Side-chain requirements of a minibinder against an Empedobacter YwqK family antitoxin

The surface that the binder covers is formed by the strands and connecting loops of a YwqK family toxin-antitoxin system antitoxin from Empedobacter. It is rich in aromatic side chains, with lysines and acidic residues scattered among them. The binder, a 74-residue miniprotein, meets it mainly with its first three strands, a loop and a helix. All structures and outcomes described here are computed rather than measured.

Target sequence: MSKYFLFLLLICSETFVFSQFQNKQLFEEVKRYENGKIKTIIGLNEYDKREGITYEYFPNGLLFRETSYVNDKKEGMEITYFPNSVIESRGLFINDLAEGAFQYFYKNGKPFATLVFQNNLLVTAKDCYTSKGEIVYCGPINNGNGVFLKYDKKGNLISKDYYKNGVFQRSEHVEVNLKK

Starting binder sequence: MKRLLIEVVASDDDSDIYEITDLDTGETYYAAVSGLLKRGLSIAEVFYLYMDDEEPDDYEIVEERDNYVILRRR

Co-folded model of the target and the binder:
Amino acid sequence: MSKYFLFLLLICSETFVFSQFQNKQLFEEVKRYENGKIKTIIGLNEYDKREGITYEYFPNGLLFRETSYVNDKKEGMEITYFPNSVIESRGLFINDLAEGAFQYFYKNGKPFATLVFQNNLLVTAKDCYTSKGEIVYCGPINNGNGVFLKYDKKGNLISKDYYKNGVFQRSEHVEVNLKK
Amino acid sequence: MKRLLIEVVASDDDSDIYEITDLDTGETYYAAVSGLLKRGLSIAEVFYLYMDDEEPDDYEIVEERDNYVILRRR
Repeated sequence: MSKYFLFLLLICSETFVFSQFQNKQLFEEVKRYENGKIKTIIGLNEYDKREGITYEYFPNGLLFRETSYVNDKKEGMEITYFPNSVIESRGLFINDLAEGAFQYFYKNGKPFATLVFQNNLLVTAKDCYTSKGEIVYCGPINNGNGVFLKYDKKGNLISKDYYKNGVFQRSEHVEVNLKK
Repeated sequence: MKRLLIEVVASDDDSDIYEITDLDTGETYYAAVSGLLKRGLSIAEVFYLYMDDEEPDDYEIVEERDNYVILRRR
């Protein structure tokens, strides 16, 4: 990376152009489990800050998560996977903050829910389903206030997640569906 | 009879990693569940709901703690 490259980028748009130069991944750091399998591959820039995609793996070597970084901050997509390589969740980060629609899925690949964030704060939930594909009510969440509802496979309510001003407060467990 | 040990082996703000051991064979499996999906649910509920297409009626809870559960197939 040469100083002339940085100079040209500063001429166009100092913040945007400078970020592009600092977005270059130059190194990888690899961390391993005790069994020798890769745990994490971390992309790094010339300042030893995370740049590009960080990969995380289950102890059996299967991919668990991909996270996009710019200068140590989450910037771009984050995708998590079940061990069968089906997407478990995906969503966008801007400057470390969750932004827009986050999609969540069951292990069978059917949708679970979509949560909409703004500046890392929950706004609302939509497109909620049981693992069998039955439409269920996501709960009364308006402007980040209310309750997100979770259901078992049969459509019975099992949990209420309470939110205030986009911030998770607590969960209330609904015991009816547990068996011993 | 199939016995399963399900335990949380790593956690961060965004996800838990679960290790599932068949206690009869020693075979292990892994799963990850996002914080949204795990909140307010027991480990057994996470297993039934998100990990495999297993039915709760097929299992009984033998032991349950904050960081693990032991299930036994009926």

In the starting model, the binder's strands lie against target Phe58, Phe64 and Glu88. The loop from binder Leu36 to Leu41 covers the region around target Phe112, Lys150 and Tyr163, and the helix reaches target Tyr106, Lys107 and Lys153. Every mutation is in the binder, and each mutant is made from, and compared with, the best design so far.

1. The mutation p.Tyr50Ile gives a predicted gain. In the helix, Tyr50 rests against target Tyr106, whereas Ile50 only grazes target Lys107. Binder Met51 moves its backbone hydrogen bond from target Lys107 to Lys153, binder Glu55 forms a salt bridge with that same lysine, and binder Ala32 reaches target Phe82. The smaller side chain may let its neighbours settle more favourably. Ile50 is carried forward.

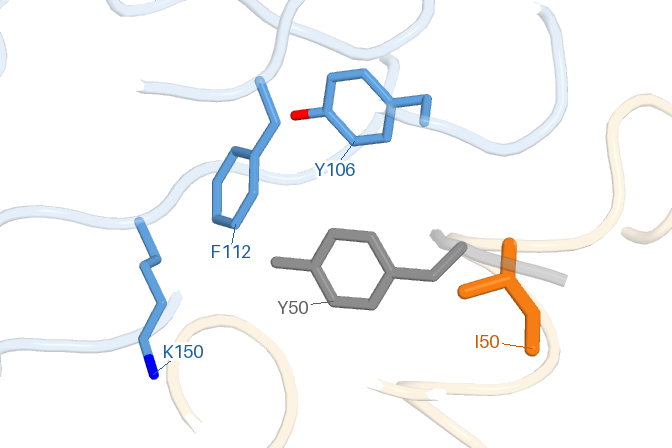
The p.Tyr50Ile site, with the old side chain in gray, the new one in orange and target Tyr106, Phe112 and Lys150 in blue. Dashes in these pictures mark polar contacts in a single prediction; the discussion ignores those that don't recur across predictions.

2. With p.Ala10Asp, p.Ser34Asn and p.Tyr48Leu, predicted affinity is much lower. Asp10, in the first strand, gains a salt bridge with target Lys39. Asn34, in the third, keeps the backbone hydrogen bond to target Glu88 but loses the one made by the serine hydroxyl. Leu48, in the helix, gives up a backbone bond to target Lys153 and touches target Leu178. The lost bonds may outweigh the new ion pair, although no single mutation can be blamed.

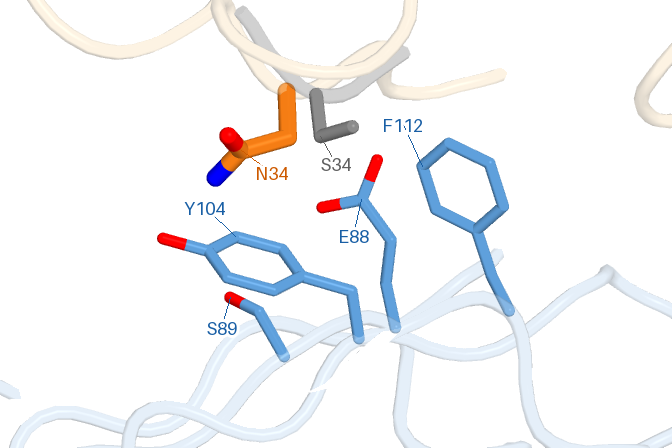
The p.Ser34Asn site beside target Glu88, Ser89, Tyr104 and Phe112.

3. The mutant carrying p.Asp12Thr and p.Ala32Val is far inferior by the score. In the first strand, Thr12 touches target Phe64 but replaces a salt bridge to target Arg65 with a hydrogen bond. Val32, in the third strand, extends the alanine's packing to target Thr80 and Glu88. Binder Arg39 and Leu49 also lose contacts. Removing the charge opposite Arg65 is a plausible cost, though the mutations are not separated.

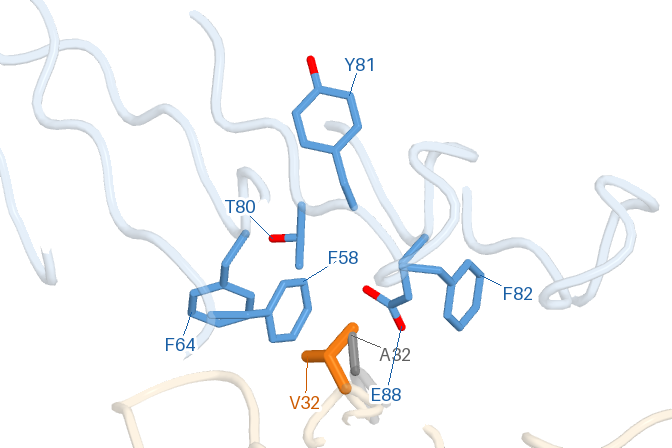
The p.Ala32Val site among target Phe58, Phe64, Thr80, Phe82 and Glu88.

4. Combining p.Ala10Asp, p.Ala32Val and p.Gly35Lys yields a higher predicted affinity. Asp10 again pairs with target Lys39, and Val32 packs against target Phe58, Phe64, Thr80 and Glu88, perhaps filling space that alanine leaves empty. Loop residue 35 makes no lasting contact as glycine or lysine, while binder Gly40 gains a backbone bond to target Ser171. The credit cannot be divided, but the result casts suspicion on Thr12 in mutant 3. All three mutations are kept.

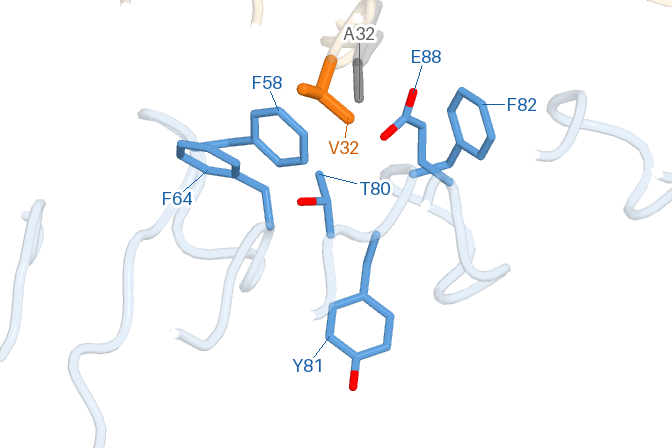
Position 32 after p.Ala32Val, with target Phe58, Phe64, Thr80, Phe82 and Glu88.

5. A large predicted loss follows p.Ala31Pro and p.Arg39Asn. Position 31 has little contact with the target either way, but proline lacks an amide hydrogen and may disturb the third strand. In the loop, Asn39 keeps the backbone bond to target Lys150 and adds one to Ser159, yet seems too short for the arginine's hydrogen bond to target Tyr163. The hydroxyl of binder Ser34 also releases target Glu88.

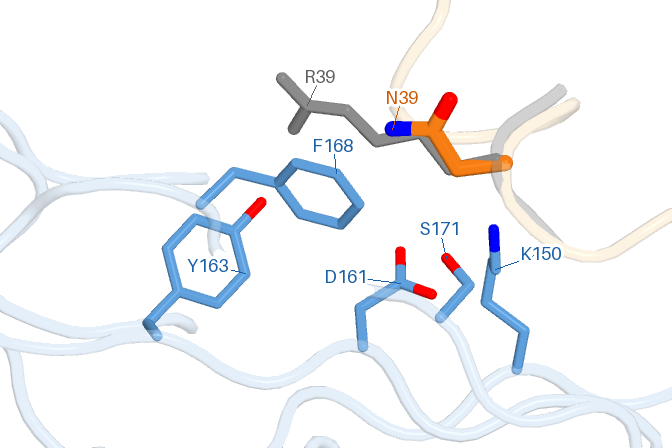
The p.Arg39Asn site with target Lys150, Asp161, Tyr163 and Phe168.

6. For p.Ser34Tyr with p.Asp53Trp, predicted affinity is far lower. The binder adopts a different pose, in which Tyr34 lies against target Phe64, Thr80 and Glu88, without the serine's backbone bond to Glu88 or its contact with Tyr104. Trp53 packs against target Tyr106, where the loop aspartate only brushed target Lys153. The original arrangement may lack room for one or both rings.

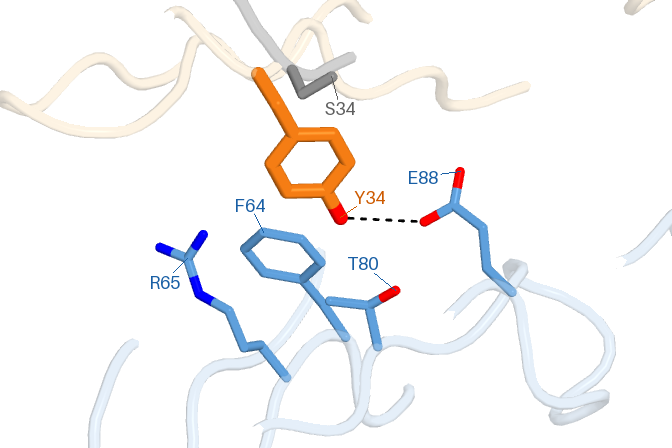
The p.Ser34Tyr site near target Phe64, Thr80 and Glu88, with the old binder superposed on the new pose.

7. Together, p.Asp12Thr, p.Leu37Lys and p.Met51Asp produce a large predicted loss. No reliable binding arrangement emerges, so only the former contacts can be read. Asp12 pairs with target Arg65, loop residue Leu37 lies on target Phe112, and helix residue Met51 lies along target Lys107. Removing an ion pair while charging two hydrophobic positions would be expected to weaken the interface in several places.

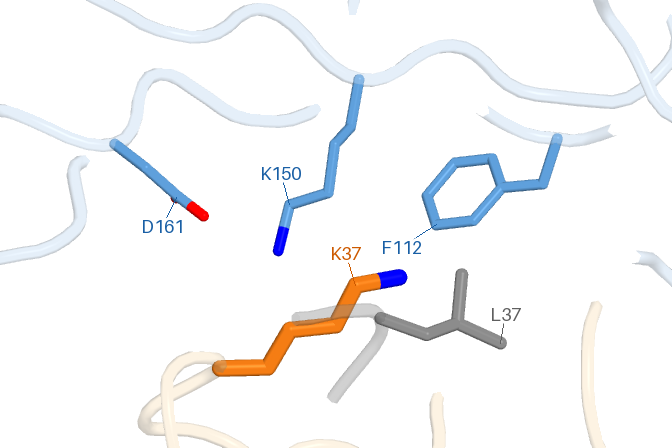
The p.Leu37Lys site near target Phe112, Lys150 and Asp161, with the mutant placed on the earlier design's pose.

8. By the score, the combination of p.Asp12Thr, p.Ser34Asn and p.Leu37Lys is much inferior. The binder shifts, leaving Thr12 with only a hydrogen bond to target Arg65 and Asn34 with no lasting contact. Lys37 loses the leucine's hold on target Phe112 and Lys150 and merely skims Tyr104 and Phe168. A charged amine is probably ill suited to this aromatic patch, particularly with target Lys150 nearby.

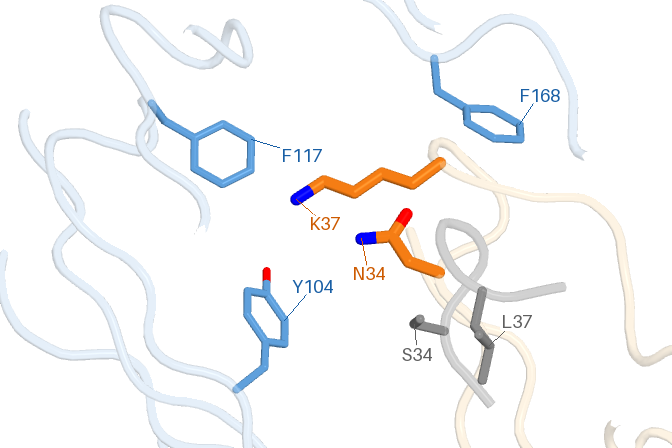
The p.Leu37Lys and p.Ser34Asn sites with target Tyr104, Phe117 and Phe168, the old binder superposed on the new pose.

9. Predicted affinity is lower with p.Ile50Glu, p.Met51His and p.Glu54Arg. Glu50 only brushes target Phe82 and Lys107, and His51 loses the methionine's packing against Lys107. Positions 51 and 54 both keep their backbone bonds to target Lys153. The reduced packing may matter, as may placing an arginine in the loop beside this lysine.

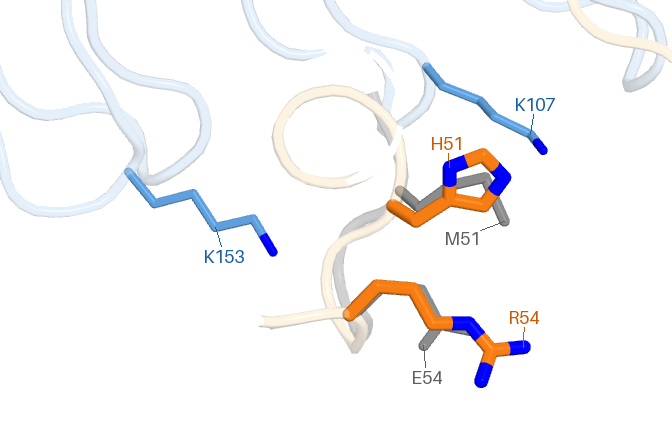
The p.Met51His and p.Glu54Arg sites beside target Lys107 and Lys153.

10. The pair p.Tyr30Phe and p.Arg39Asp brings a large predicted loss. In the third strand, Phe30 preserves the tyrosine's packing on target Phe58, Pro59 and Asn60. Asp39 loses the hydrogen bond to target Tyr163, and binder Gly40 loses its bond to target Ser171. Position 39 is the likelier cause, since a short acidic side chain there also sits near target Asp161.

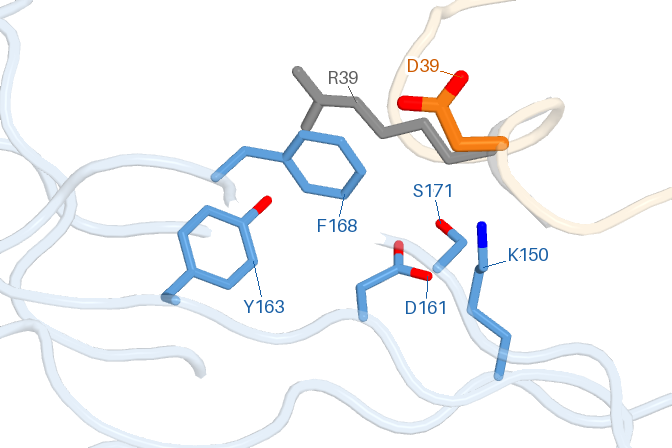
The p.Arg39Asp site with target Lys150, Asp161, Tyr163, Phe168 and Ser171.

11. A mutant with p.Ala31Phe, p.Arg39Asn and p.Ile50Trp is far inferior by the score. In a shifted pose, Phe31 scarcely meets target Phe58 and Phe82, and Trp50 finds no stable partner. Asn39 has no bond to target Lys150 or Tyr163, and binder Leu36 leaves target Phe112 and Leu115. The larger rings add little packing and may help displace the binder.

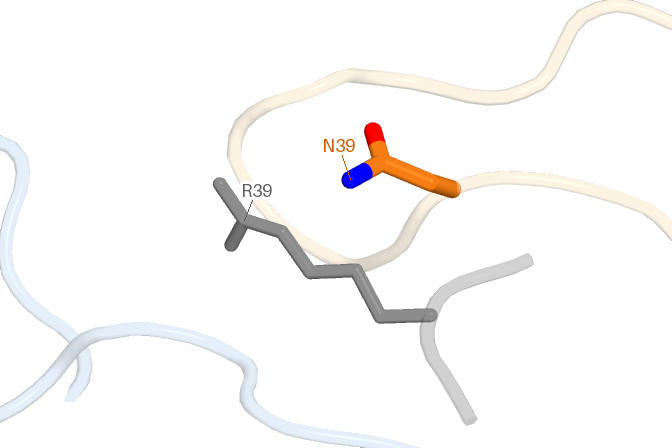
The p.Arg39Asn site, with the old binder superposed on the new pose and no target residue near enough to draw.

12. On its own, p.Leu36Thr makes predicted affinity much lower. From the loop, Leu36 packs against target Tyr104, Phe112, Leu115 and Phe148, and its backbone bonds to target Lys150. Thr36 holds none of these contacts, and the binder shifts, loosening its Val32 and Ser34 as well. Leucine thus appears to be a hydrophobic anchor that the shorter, more polar threonine cannot replace.

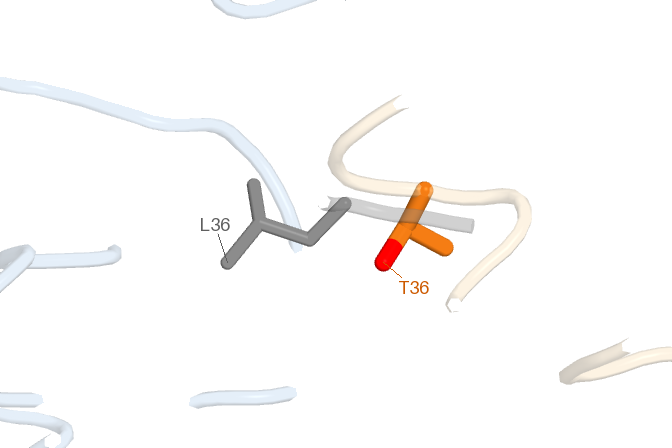
The p.Leu36Thr site, with the old binder superposed on the new pose and no target residue within drawing range.

13. Introducing p.Tyr30Ile and p.Arg39Tyr leads to a large predicted loss. The complex cannot be modelled with confidence. Isoleucine removes the flat ring that covers target Phe58, Pro59 and Asn60, while tyrosine puts a rigid ring where a flexible chain reaches target Tyr163. Either could be responsible.

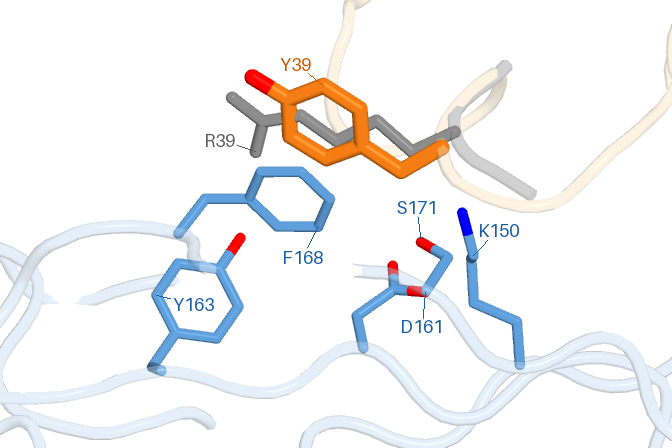
The p.Arg39Tyr site with target Asp161, Tyr163 and Phe168.

14. With p.Ile17Lys and p.Leu41Ala, the design is greatly inferior by the score. Again there is no dependable pose. Ile17, in the second strand, normally lies on target Phe58 and Phe64, and loop residue Leu41 on target Ile158. Charging the first and shortening the second probably weakens separate hydrophobic contacts at once.

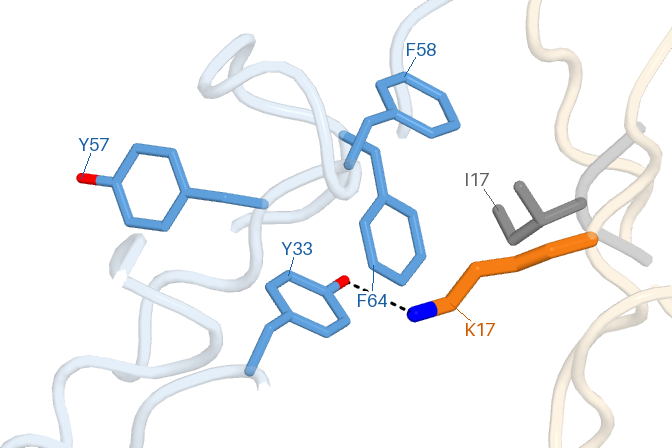
The p.Ile17Lys site near target Tyr33, Tyr57, Phe58 and Phe64.

15. Made alone, p.Ser34Asn leaves predicted affinity essentially unchanged. Asn34 hydrogen bonds to target Glu88 through its side chain and packs against Glu88 and Tyr104, although the backbone bond is lost. Another small polar residue therefore seems tolerable, which suggests that the losses in mutants 2 and 8 depend on the accompanying mutations. Ser34 is retained.

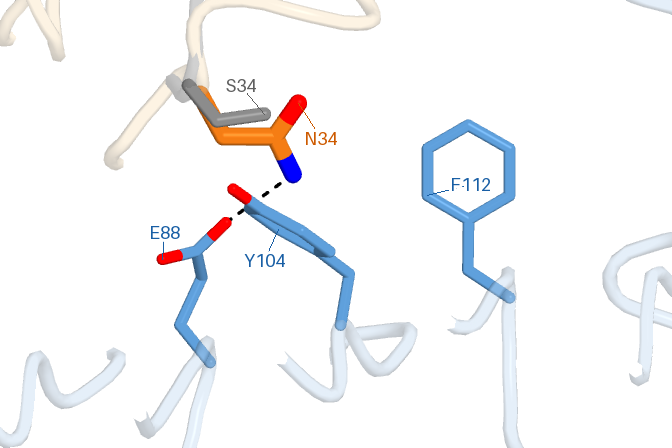
The p.Ser34Asn site with target Glu88, Tyr104 and Phe112.

16. The mutations p.Arg39Gln and p.Glu54Tyr give a predicted gain. Gln39 keeps the arginine's contacts with target Lys150, Tyr163 and Phe168 and adds a hydrogen bond to Asp161. Tyr54 loses the backbone bond to target Lys153 and has no regular partner. Binder Leu37 gains packing as Leu36 loses some. Glutamine, longer than asparagine and able to donate and accept hydrogen bonds, is the likelier contributor, though it is not tested alone. Both mutations are carried forward.

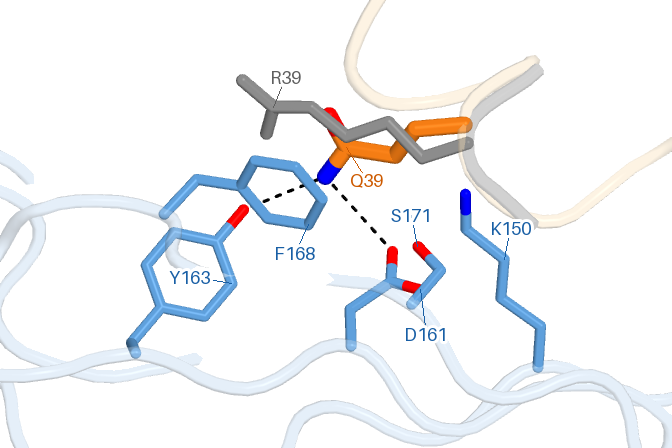
The p.Arg39Gln site with target Lys150, Asp161, Tyr163 and Phe168.

17. Predicted affinity is far lower after p.Gln39His and p.Tyr48Gln. His39 gains a backbone bond to target Ser159 but loses the hydrogen bonds to Asp161 and Tyr163. Gln48 gives up the tyrosine's packing and backbone bond to target Lys153, and binder Ser34 no longer bonds to target Glu88. Both mutated sites lose contacts, so either may contribute.

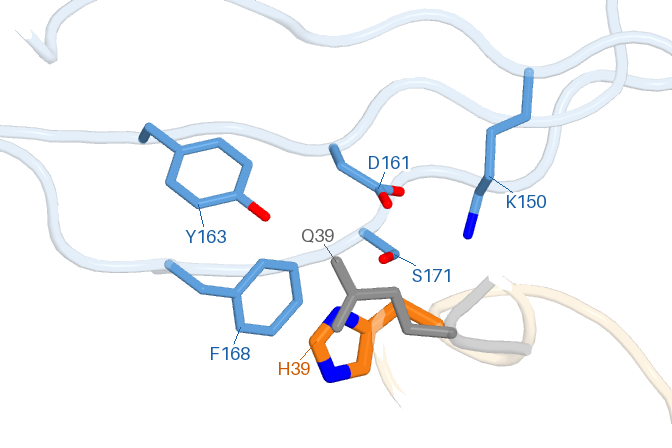
The p.Gln39His site with target Lys150, Asp161, Tyr163 and Phe168.

The best design overall is mutant 16, which carries p.Ala10Asp, p.Ala32Val, p.Gly35Lys, p.Arg39Gln, p.Ile50 in place of tyrosine (p.Tyr50Ile) and p.Glu54Tyr. Its predicted affinity is far higher than that of the starting binder, and its interface is modelled with confidence. In this model, Ile50 packs against target Phe82, Tyr106 and Phe112, while the Asp10 salt bridge is no longer evident.

Final binder sequence: MKRLLIEVVDSDDDSDIYEITDLDTGETYYAVVSKLLKQGLSIAEVFYLIMDDYEPDDYEIVEERDNYVILRRR

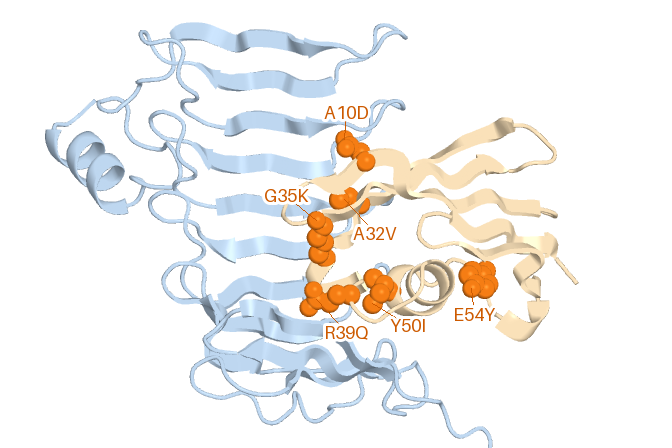
The final complex, with the target in pale blue, the binder in pale orange and the side chains that differ from the start as orange spheres.

The predictions favour hydrophobic side chains over the target's aromatic patches. The clearest cases, each from a single mutation, are binder Leu36, near target Tyr104 and Leu115, and isoleucine rather than tyrosine at binder position 50. Combined mutations also support binder Ile17, Val32 and an aromatic residue 30 over target Phe58 and Phe64, together with binder Leu37 and Leu41 in the loop and Tyr48 and Met51 in the helix.

Among polar positions, they favour an acid at binder position 12 facing target Arg65, a small hydrogen-bonding residue at 34 facing target Glu88, and a long, flexible polar residue at 39 that reaches target Tyr163, with glutamine also engaging Asp161. They disfavour shortening Leu36 to threonine and, on the less direct evidence of combined mutations, charges at 17 or 37, large rings at 31, 34 or 50, and short or ring-bearing side chains at 39.